The target is a CbrC family protein.

Target sequence: MKDPVTTAELPSFPYHPDPMATGSVVAGDTECLCCGQRRGYVYVGPVYAAADVRAELCPWCIADGCAAERFEAQFTEVTGEAPTSVIRTVEQRTPGFSGWQQERWLTHCGDAAAYLGRVGTEELARYPEAAQNLRATLGETFFASLDADGQPTAYLFRCRVCAGHLAYADFT

Starting binder sequence: MSLEELMRRALEASERGDYEAFEEWARRAVDYLAERYGFKVSDLELYPSPYVGVRIRDEEGNVIEVRFSTRSGALATSFRRRR

Computed backbone of the complex, before any changes:
């Protein structure tokens, strides 16, 4: 690669707006398995496919649906209720994220929520409704142990309709 | 047996509530994955529900997961590397 590629050139992902910040997309000069190009960024999250997909994919091939089509793959799974087109976009054209246990993509208000990243107790202070729900579900001791960079951790989402925040906890 | 056959047997066992049989089939699927991919398993998780699946980890944090998609019913494999 001879010309710099900036973060402003990454595809837009409505359900995963900052995949660099979440760590699902990283800088790297790896050749994309799908398009064969080295564009300076690669997706490092799960690829659920019938075939053995063990090489990296670039975020462009995720965004345009090429990677999902070519490898019969999905990068996450939406289990809640949402329109079929939303489910397809999230599962086949959105970078996923890596969890300790099986990842869940949250839905709210008839849409999939937008994934914002890992949060611990410190970060959750900014999201009082999500924090309150986690406290009620987990108890205070487990809630207090949540760590954005370790385990247990929580995954933060924002409803694209009501702007409310949602989270669930994860550990191994 | 193929990985799909092992996982299908695990699924059928889970659907009938036979969790001892589920574990037997799921552990054979783990053995299949470990041998096929040269994977030195340090930890594993067996999921009888909601997504019937197996997940294995090595000491370096590499992960292989096999599960049935709730949408299509098809078997899918996921590979991840530690960052």
């Amino acid at each position: 690669m001879k010309d710099p590629v900036t973060t402003a050139e990454l595809p837009s992902f409505p359900y995963h707006p900052d995949p660099m910040a979440t760590g699902s997309v990283v800088a790297g000069d790896t050749e994309c398995l799908c398009c064969g190009q080295r564009r300076g960024y690669v997706y490092v999250g799960p690829v659920y496919a019938a075939a053995d997909v063990r090489a990296e994919l670039c975020p462009w091939c995720i965004a345009d649906g090429c990677a999902a089509e070519r490898f019969e793959a999905q990068f996450t799974e939406v289990t809640g209720e949402a329109p079929t087109s939303v489910i397809r976009t999230v599962e086949q054209r959105t970078p996923g994220f890596s969890g300790w246990q099986q990842e869940r993509w949250l839905t709210h208000c008839g849409d999939a929520a937008a994934y914002l990243g890992r949060v611990g107790t410190e970060e959750l202070a900014r999201y009082p409704e999500a924090a309150q729900n986690l406290r009620a579900t987990l108890g205070e001791t487990f809630f207090a142990s949540l760590d954005a960079d370790g385990q247990p951790t929580a995954y933060l989402f924002r409803c694209r309709v009501c702007a409310g925040h949602l989270a669930y906890a994860d550990f191994t | 047996m193929s990985l799909e056959e092992l996982m299908r047997r695990a699924l059928e066992a889970s659907e009938r509530g036979d969790y001892e049989a589920f574990e037997e089939w799921a552990r054979r699927a783990v053995d299949y994955l470990a041998e096929r991919y040269g994977f030195k398993v340090s930890d594993l998780e067996l999921y009888p529900s909601p997504y019937v699946g197996v997940r294995i980890r090595d000491e370096e944090g590499n992960v292989i997961e096999v599960r049935f998609s709730t949408r299509s019913g098809a078997l899918a494999t996921s590979f991840r590397r530690r960052r």

All structures and changes in binding described here were computed, and none was measured.

## Round 1: Y37E

The mutation Y37E, in the binder's second helix, was predicted to strengthen binding greatly. The tyrosine had rested against target D52 and R54 and hydrogen-bonded to D52. Glutamate instead formed a salt bridge with R54, suggesting that a complementary charge suited this spot better than an aromatic ring. Elsewhere, binder R36 lost its salt bridge to target D52, while binder Y51 gained contacts with target E77 and Q102. This variant became the baseline.

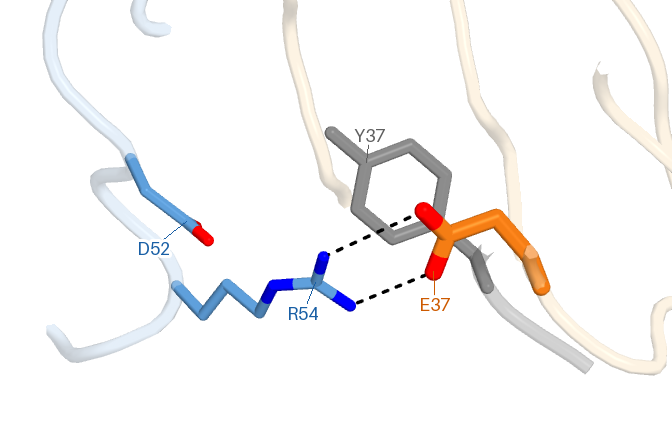
Y37E beside target D52 and R54, with the old side chain in gray, the new one in orange and target residues in blue. Each close-up shows one of several predicted models, with close polar atoms joined by dashes; a bond that most other predictions lack is treated as absent in the text.

## Round 2: F79W

Predicted affinity fell sharply with F79W, in the binder's fourth strand. Phenylalanine had packed against target R54; the larger tryptophan also reached D52 and hydrogen-bonded to it. However, the binder shifted, bringing its E37 near the like-charged target D52 and breaking the contacts of its Y47 and Y51 with target Q102. The extra bulk probably cost more across the interface than it gained locally, and F79 was kept.

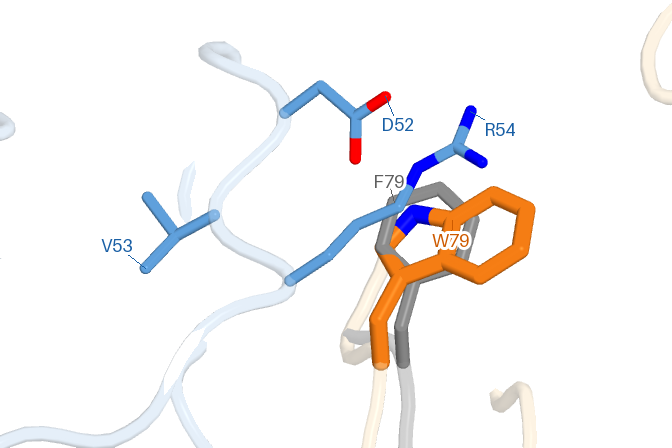
F79W with target D52, V53 and R54.

## Round 3: E45D and R80E

Together, E45D in the first strand and R80E in the fourth were expected to enhance affinity. Binder E45 had only grazed target W100, whereas the shorter aspartate lay against Q101 and hydrogen-bonded to T172. At binder position 80, glutamate preserved the contacts with target P46 and S98, but the salt bridge to target E103 disappeared, as did the one from binder R55. Neither mutation could be credited alone, and both entered the baseline.

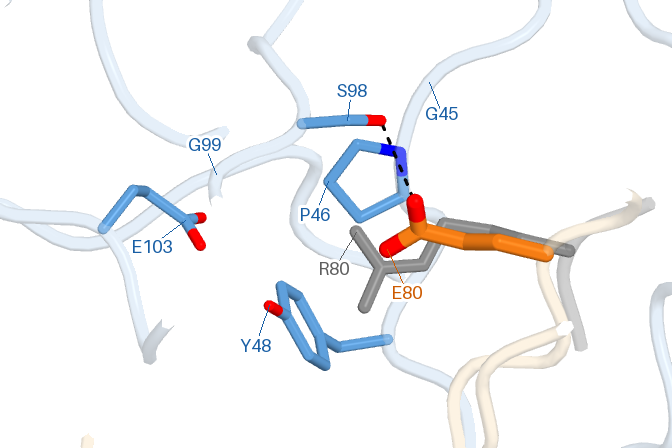
R80E with target P46, Y48, S98 and E103.

## Round 4: Y51P

The loop mutation Y51P was predicted to weaken binding severely. The tyrosine had touched target E77, T79 and Q102 and hydrogen-bonded to the backbone of V78. With proline, the binder could not be placed reliably, so there were no new contacts to interpret. This particular baseline may have depended on the tyrosine's contacts, and it was left unchanged.

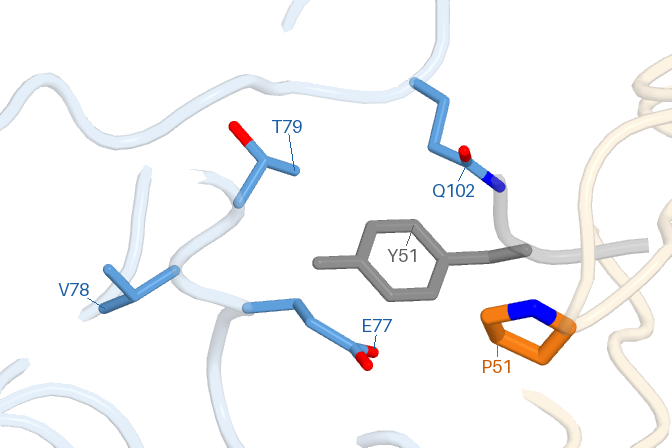
Y51P laid onto the baseline pose, near target E77, V78, T79 and Q102.

## Round 5: R57Y

A large drop in predicted affinity followed R57Y, in the second strand. Arginine had lain against target W100 and hydrogen-bonded to the backbone of both G99 and W100. Tyrosine kept only the bond to W100, the binder moved, and its D43 and D45 lost their bonds to target T172. A single hydroxyl apparently could not replace the several donors of a flexible arginine, so R57 stayed.

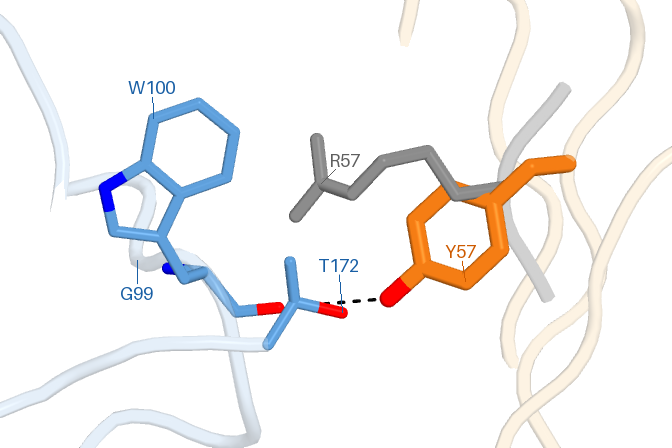
R57Y with target G99, W100 and T172.

## Round 6: Y47A

Y47A, in the first strand, was expected to reduce affinity greatly. The tyrosine had packed against target Q102 and hydrogen-bonded to its backbone, and the alanine variant yielded no dependable model of the complex. A methyl group offers neither a broad surface nor a hydroxyl, which plausibly accounted for the loss. The baseline retained Y47.

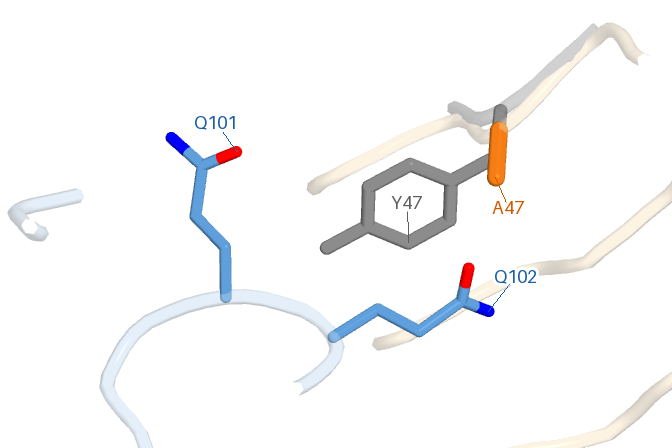
Y47A superimposed on the baseline pose, with target Q101 and Q102.

## Round 7: R71S

With R71S, in a binder loop, predicted affinity fell steeply. In the baseline, the arginine had merely brushed target Q74, yet the serine variant had no well-defined position on the target. So slight a contact did not explain the result. In the starting design, R71 had formed a salt bridge with target E91, hinting that its reach and charge mattered. The mutation was dropped.

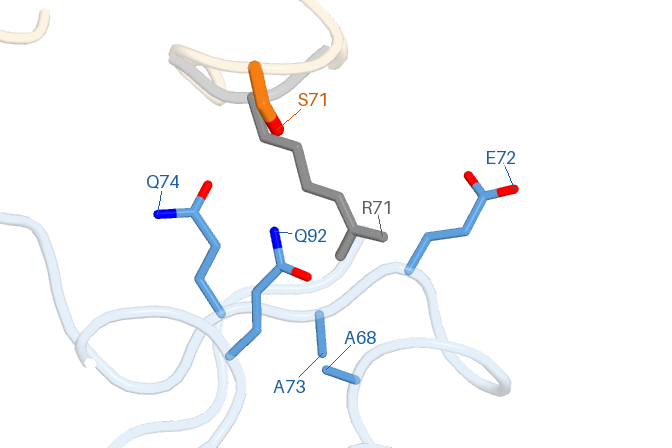
R71S laid onto the baseline pose, near target E72, Q74 and Q92.

## Round 8: E80Y

Introducing E80Y into the fourth strand was predicted to weaken binding. Tyrosine packed against target P46 and S98 but lacked the glutamate's hydrogen bond to S98. Binder R55 regained its salt bridge to target E103, while binder D45, Y51 and R57 gave up contacts. Packing alone seemed a poor substitute for a polar interaction at this position, and the baseline stood.

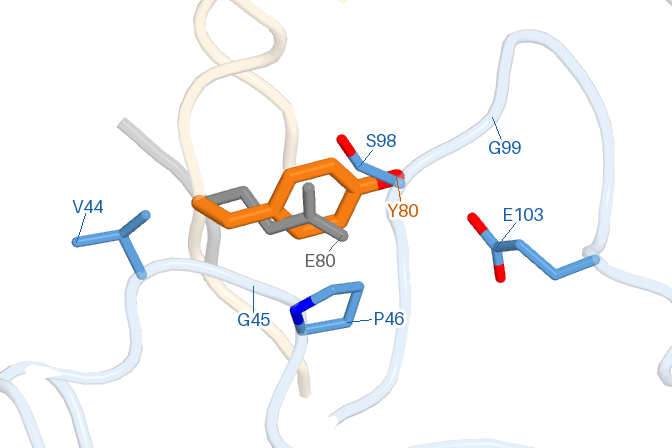
E80Y with target P46, S98, G99 and E103.

## Round 9: T70S

The loop mutation T70S brought a large fall in predicted affinity. Threonine had both hydrogen-bonded to target E77 and rested against it; with serine, no trustworthy arrangement of the complex emerged. Because serine keeps the hydroxyl, the missing methyl group may have supplied packing or held that hydroxyl in position. T70 was retained.

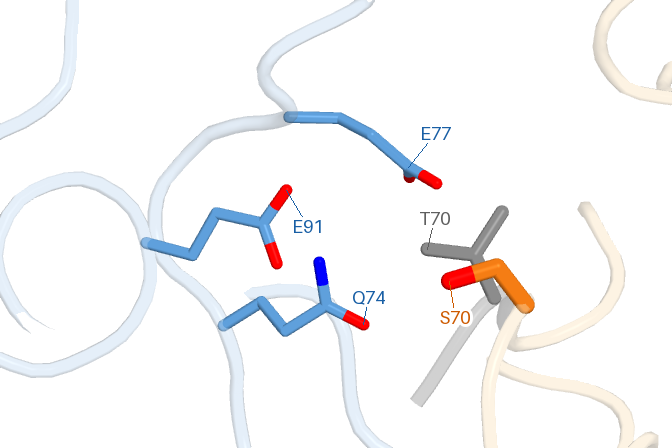
T70S superimposed on the baseline pose, with target Q74, E77 and E91.

## Round 10: A76L and E80R

Predicted affinity rose when A76L and E80R were combined in the fourth strand. Alanine had touched target Y48 and A49, and leucine extended that packing to A50 and Q74. The restored arginine exchanged the glutamate's hydrogen bond to target S98 for a salt bridge with E103. Binder R55 also paired with target E103 and hydrogen-bonded to Y48 and the Q101 backbone. Broader packing and better charge matching could each have helped, but their shares were not separable. Both mutations were carried forward.

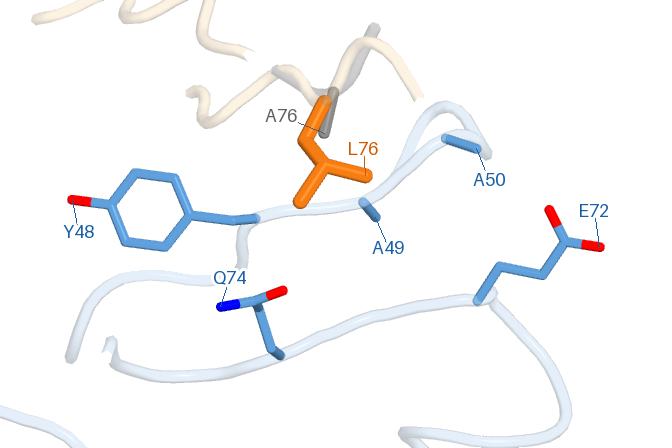
A76L with target Y48, A49, A50 and Q74.

## Round 11: D45E and Y47F

The first-strand pair D45E and Y47F was expected to reduce affinity. Aspartate had hydrogen-bonded to target T172, which the longer glutamate only skimmed. Phenylalanine lay against target Q101 and T172, where tyrosine had met Q101 and Q102. The binder also shifted, placing its E37 near the negative charge of target D52. Either conservative mutation might have disturbed the fit, and neither was kept.

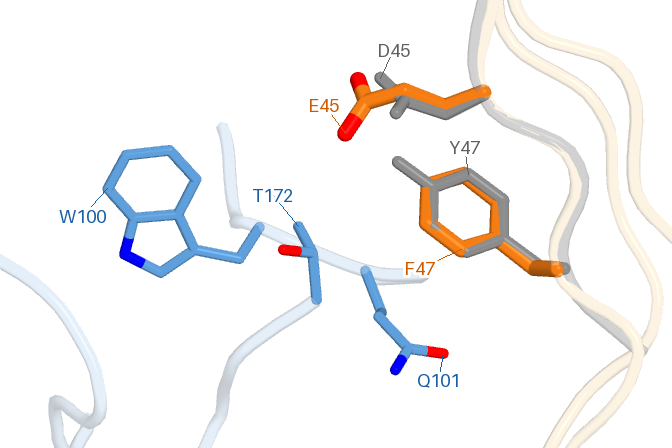
D45E and Y47F with target W100, Q101 and T172, the old binder being laid onto the new pose.

## Round 12: S78H

S78H, in the fourth strand, probably lowered predicted affinity, although the result was uncertain. Serine had touched target Y48 and hydrogen-bonded to the backbone of V47. Histidine packed against target P46 and Y48 without that bond, and binder R80 lost its contacts with target P46 and E103. The ring may have crowded the neighbouring arginine. Serine remained in the baseline.

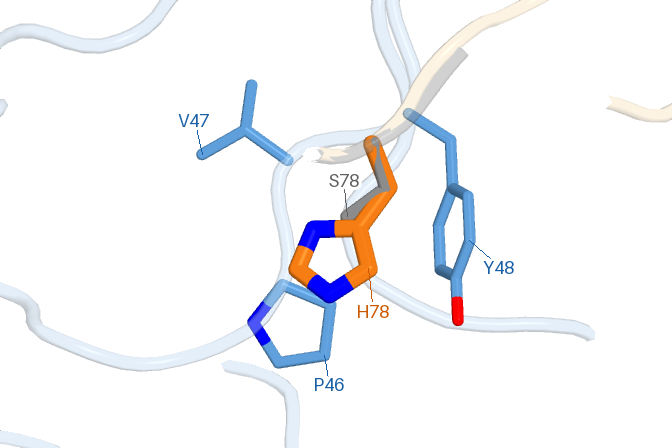
S78H with target P46, V47 and Y48.

## Round 13: Y51P

Made on the current baseline, Y51P was predicted to strengthen binding. Proline gave up the tyrosine's contact with target T79 but preserved the packing against E77 and Q102 and the bond from the binder backbone to Q102. Binder D43 and D45 gained hydrogen bonds to target T172 and Q101, respectively.

The same mutation had fared very badly in round 4, and the two baselines differed only by A76L and E80R. Those changes may have secured the interface enough for the loop to spare its tyrosine and benefit from proline's rigidity. P51 joined the baseline.

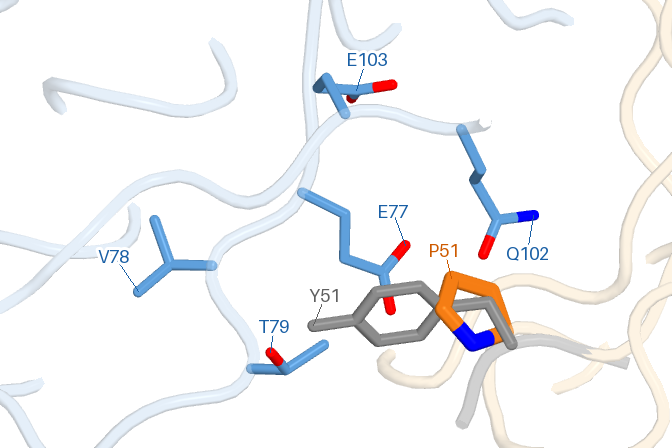
Y51P with target E77, T79 and Q102.

## Round 14: Y32E

Y32E, in the second helix, raised predicted affinity. Neither residue made a persistent contact with the target, so direct interactions did not explain the gain. An unfavorable approach between binder R36 and target R54 disappeared, however, and the new negative charge, one helical turn from R36, may have drawn that arginine away. The mutation was adopted.

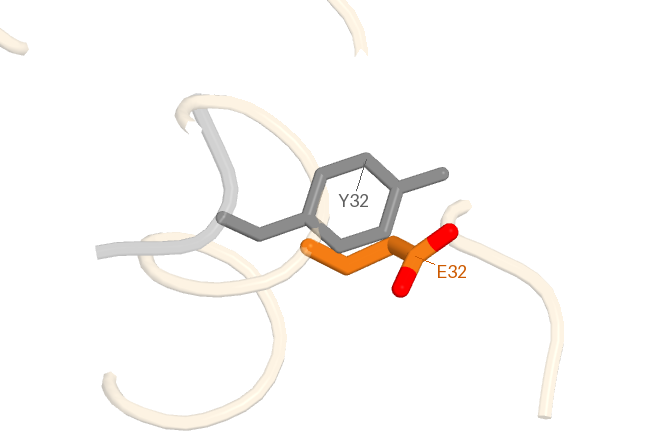
Y32E, with no target residue close enough to be drawn.

## Round 15: A74R

Predicted affinity was essentially unchanged by A74R, in the fourth strand. Alanine had scarcely reached target E72, whereas arginine formed a salt bridge with it. The cost of ordering a long side chain and removing water from the charges may have offset the attraction. The baseline kept A74.

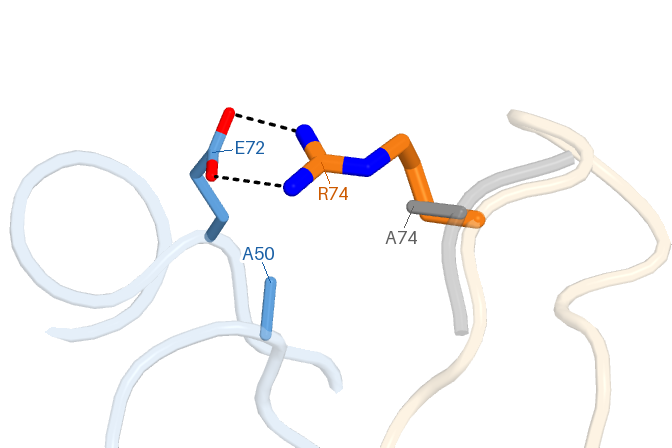
A74R with target A50 and E72.

## Round 16: E37G

In the second helix, E37G was expected to reduce affinity. The glutamate's salt bridge to target R54 vanished, and glycine made no lasting contact in its place. This supported the value of the charge pair, although glycine's tendency to destabilize helices could also have contributed. E37 was retained.

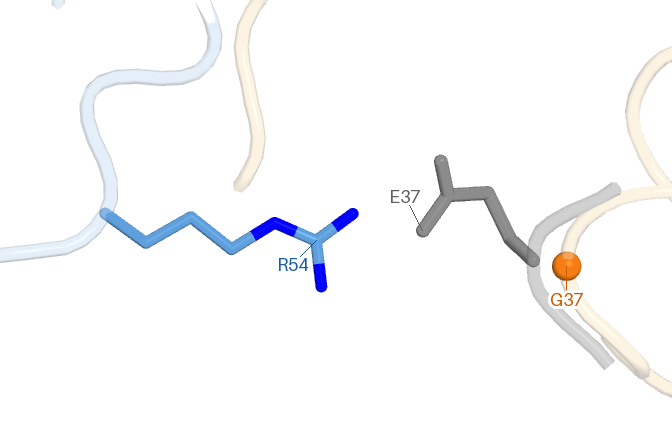
E37G with target R54.

## Round 17: R83H

R83H, at the binder's C-terminus, was predicted to leave binding about the same. Neither arginine nor histidine engaged the target consistently, which suggested that this position contributed little to the interface. The baseline did not change.

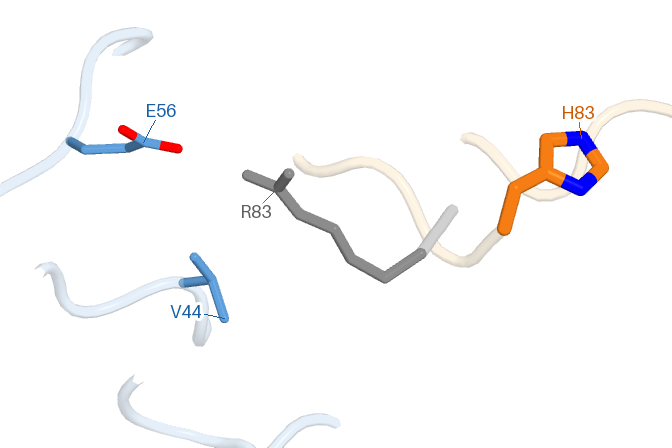
R83H with target V44 and E56.

## The final design and what the predictions favored

The best design was the baseline established in round 14. It carried Y32E, Y37E, E45D, Y51P and A76L, and its predicted affinity was far higher than that of the start.

Final binder sequence: MSLEELMRRALEASERGDYEAFEEWARRAVDELAEREGFKVSDLDLYPSPPVGVRIRDEEGNVIEVRFSTRSGALLTSFRRRR

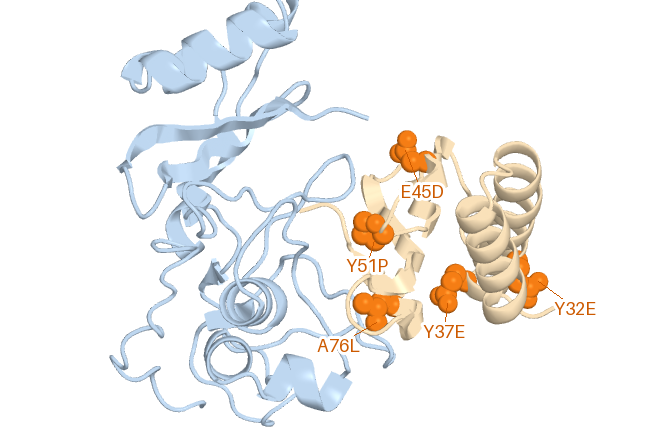
The final complex, with the target in pale blue, the binder in pale orange and side chains that differ from the start as orange spheres.

The predictions favored a fourth strand fitted closely to the target loop from P46 to R54, with binder T77 paired backbone to backbone with target A49. Along this strand, the preferred residues were leucine at 76, probably a small hydroxyl side chain at 78, and phenylalanine rather than tryptophan at 79. In the second helix, glutamate was favored at 37, opposite target R54, and at 32, outside the contact surface.

The target segment from S98 to E103 was best matched by hydrogen-bond donors and positive charge. Binder R55, R57 and R80 bonded to its backbone, with R55 and R80 also pairing with target E103. Binder D45, Y47, P51 and E65 engaged target Q101 or Q102, although proline was favored only alongside binder L76 and R80. Target E77 was met by binder R67, T70 and R71, the last also reaching target E91.

The predictions argued against trimming binder Y47, T70 or R71, placing tyrosine at 57 or 80, or removing the charge at 37. Added contacts alone did not ensure higher predicted affinity, and the variants that shifted the binder on the target all fared worse.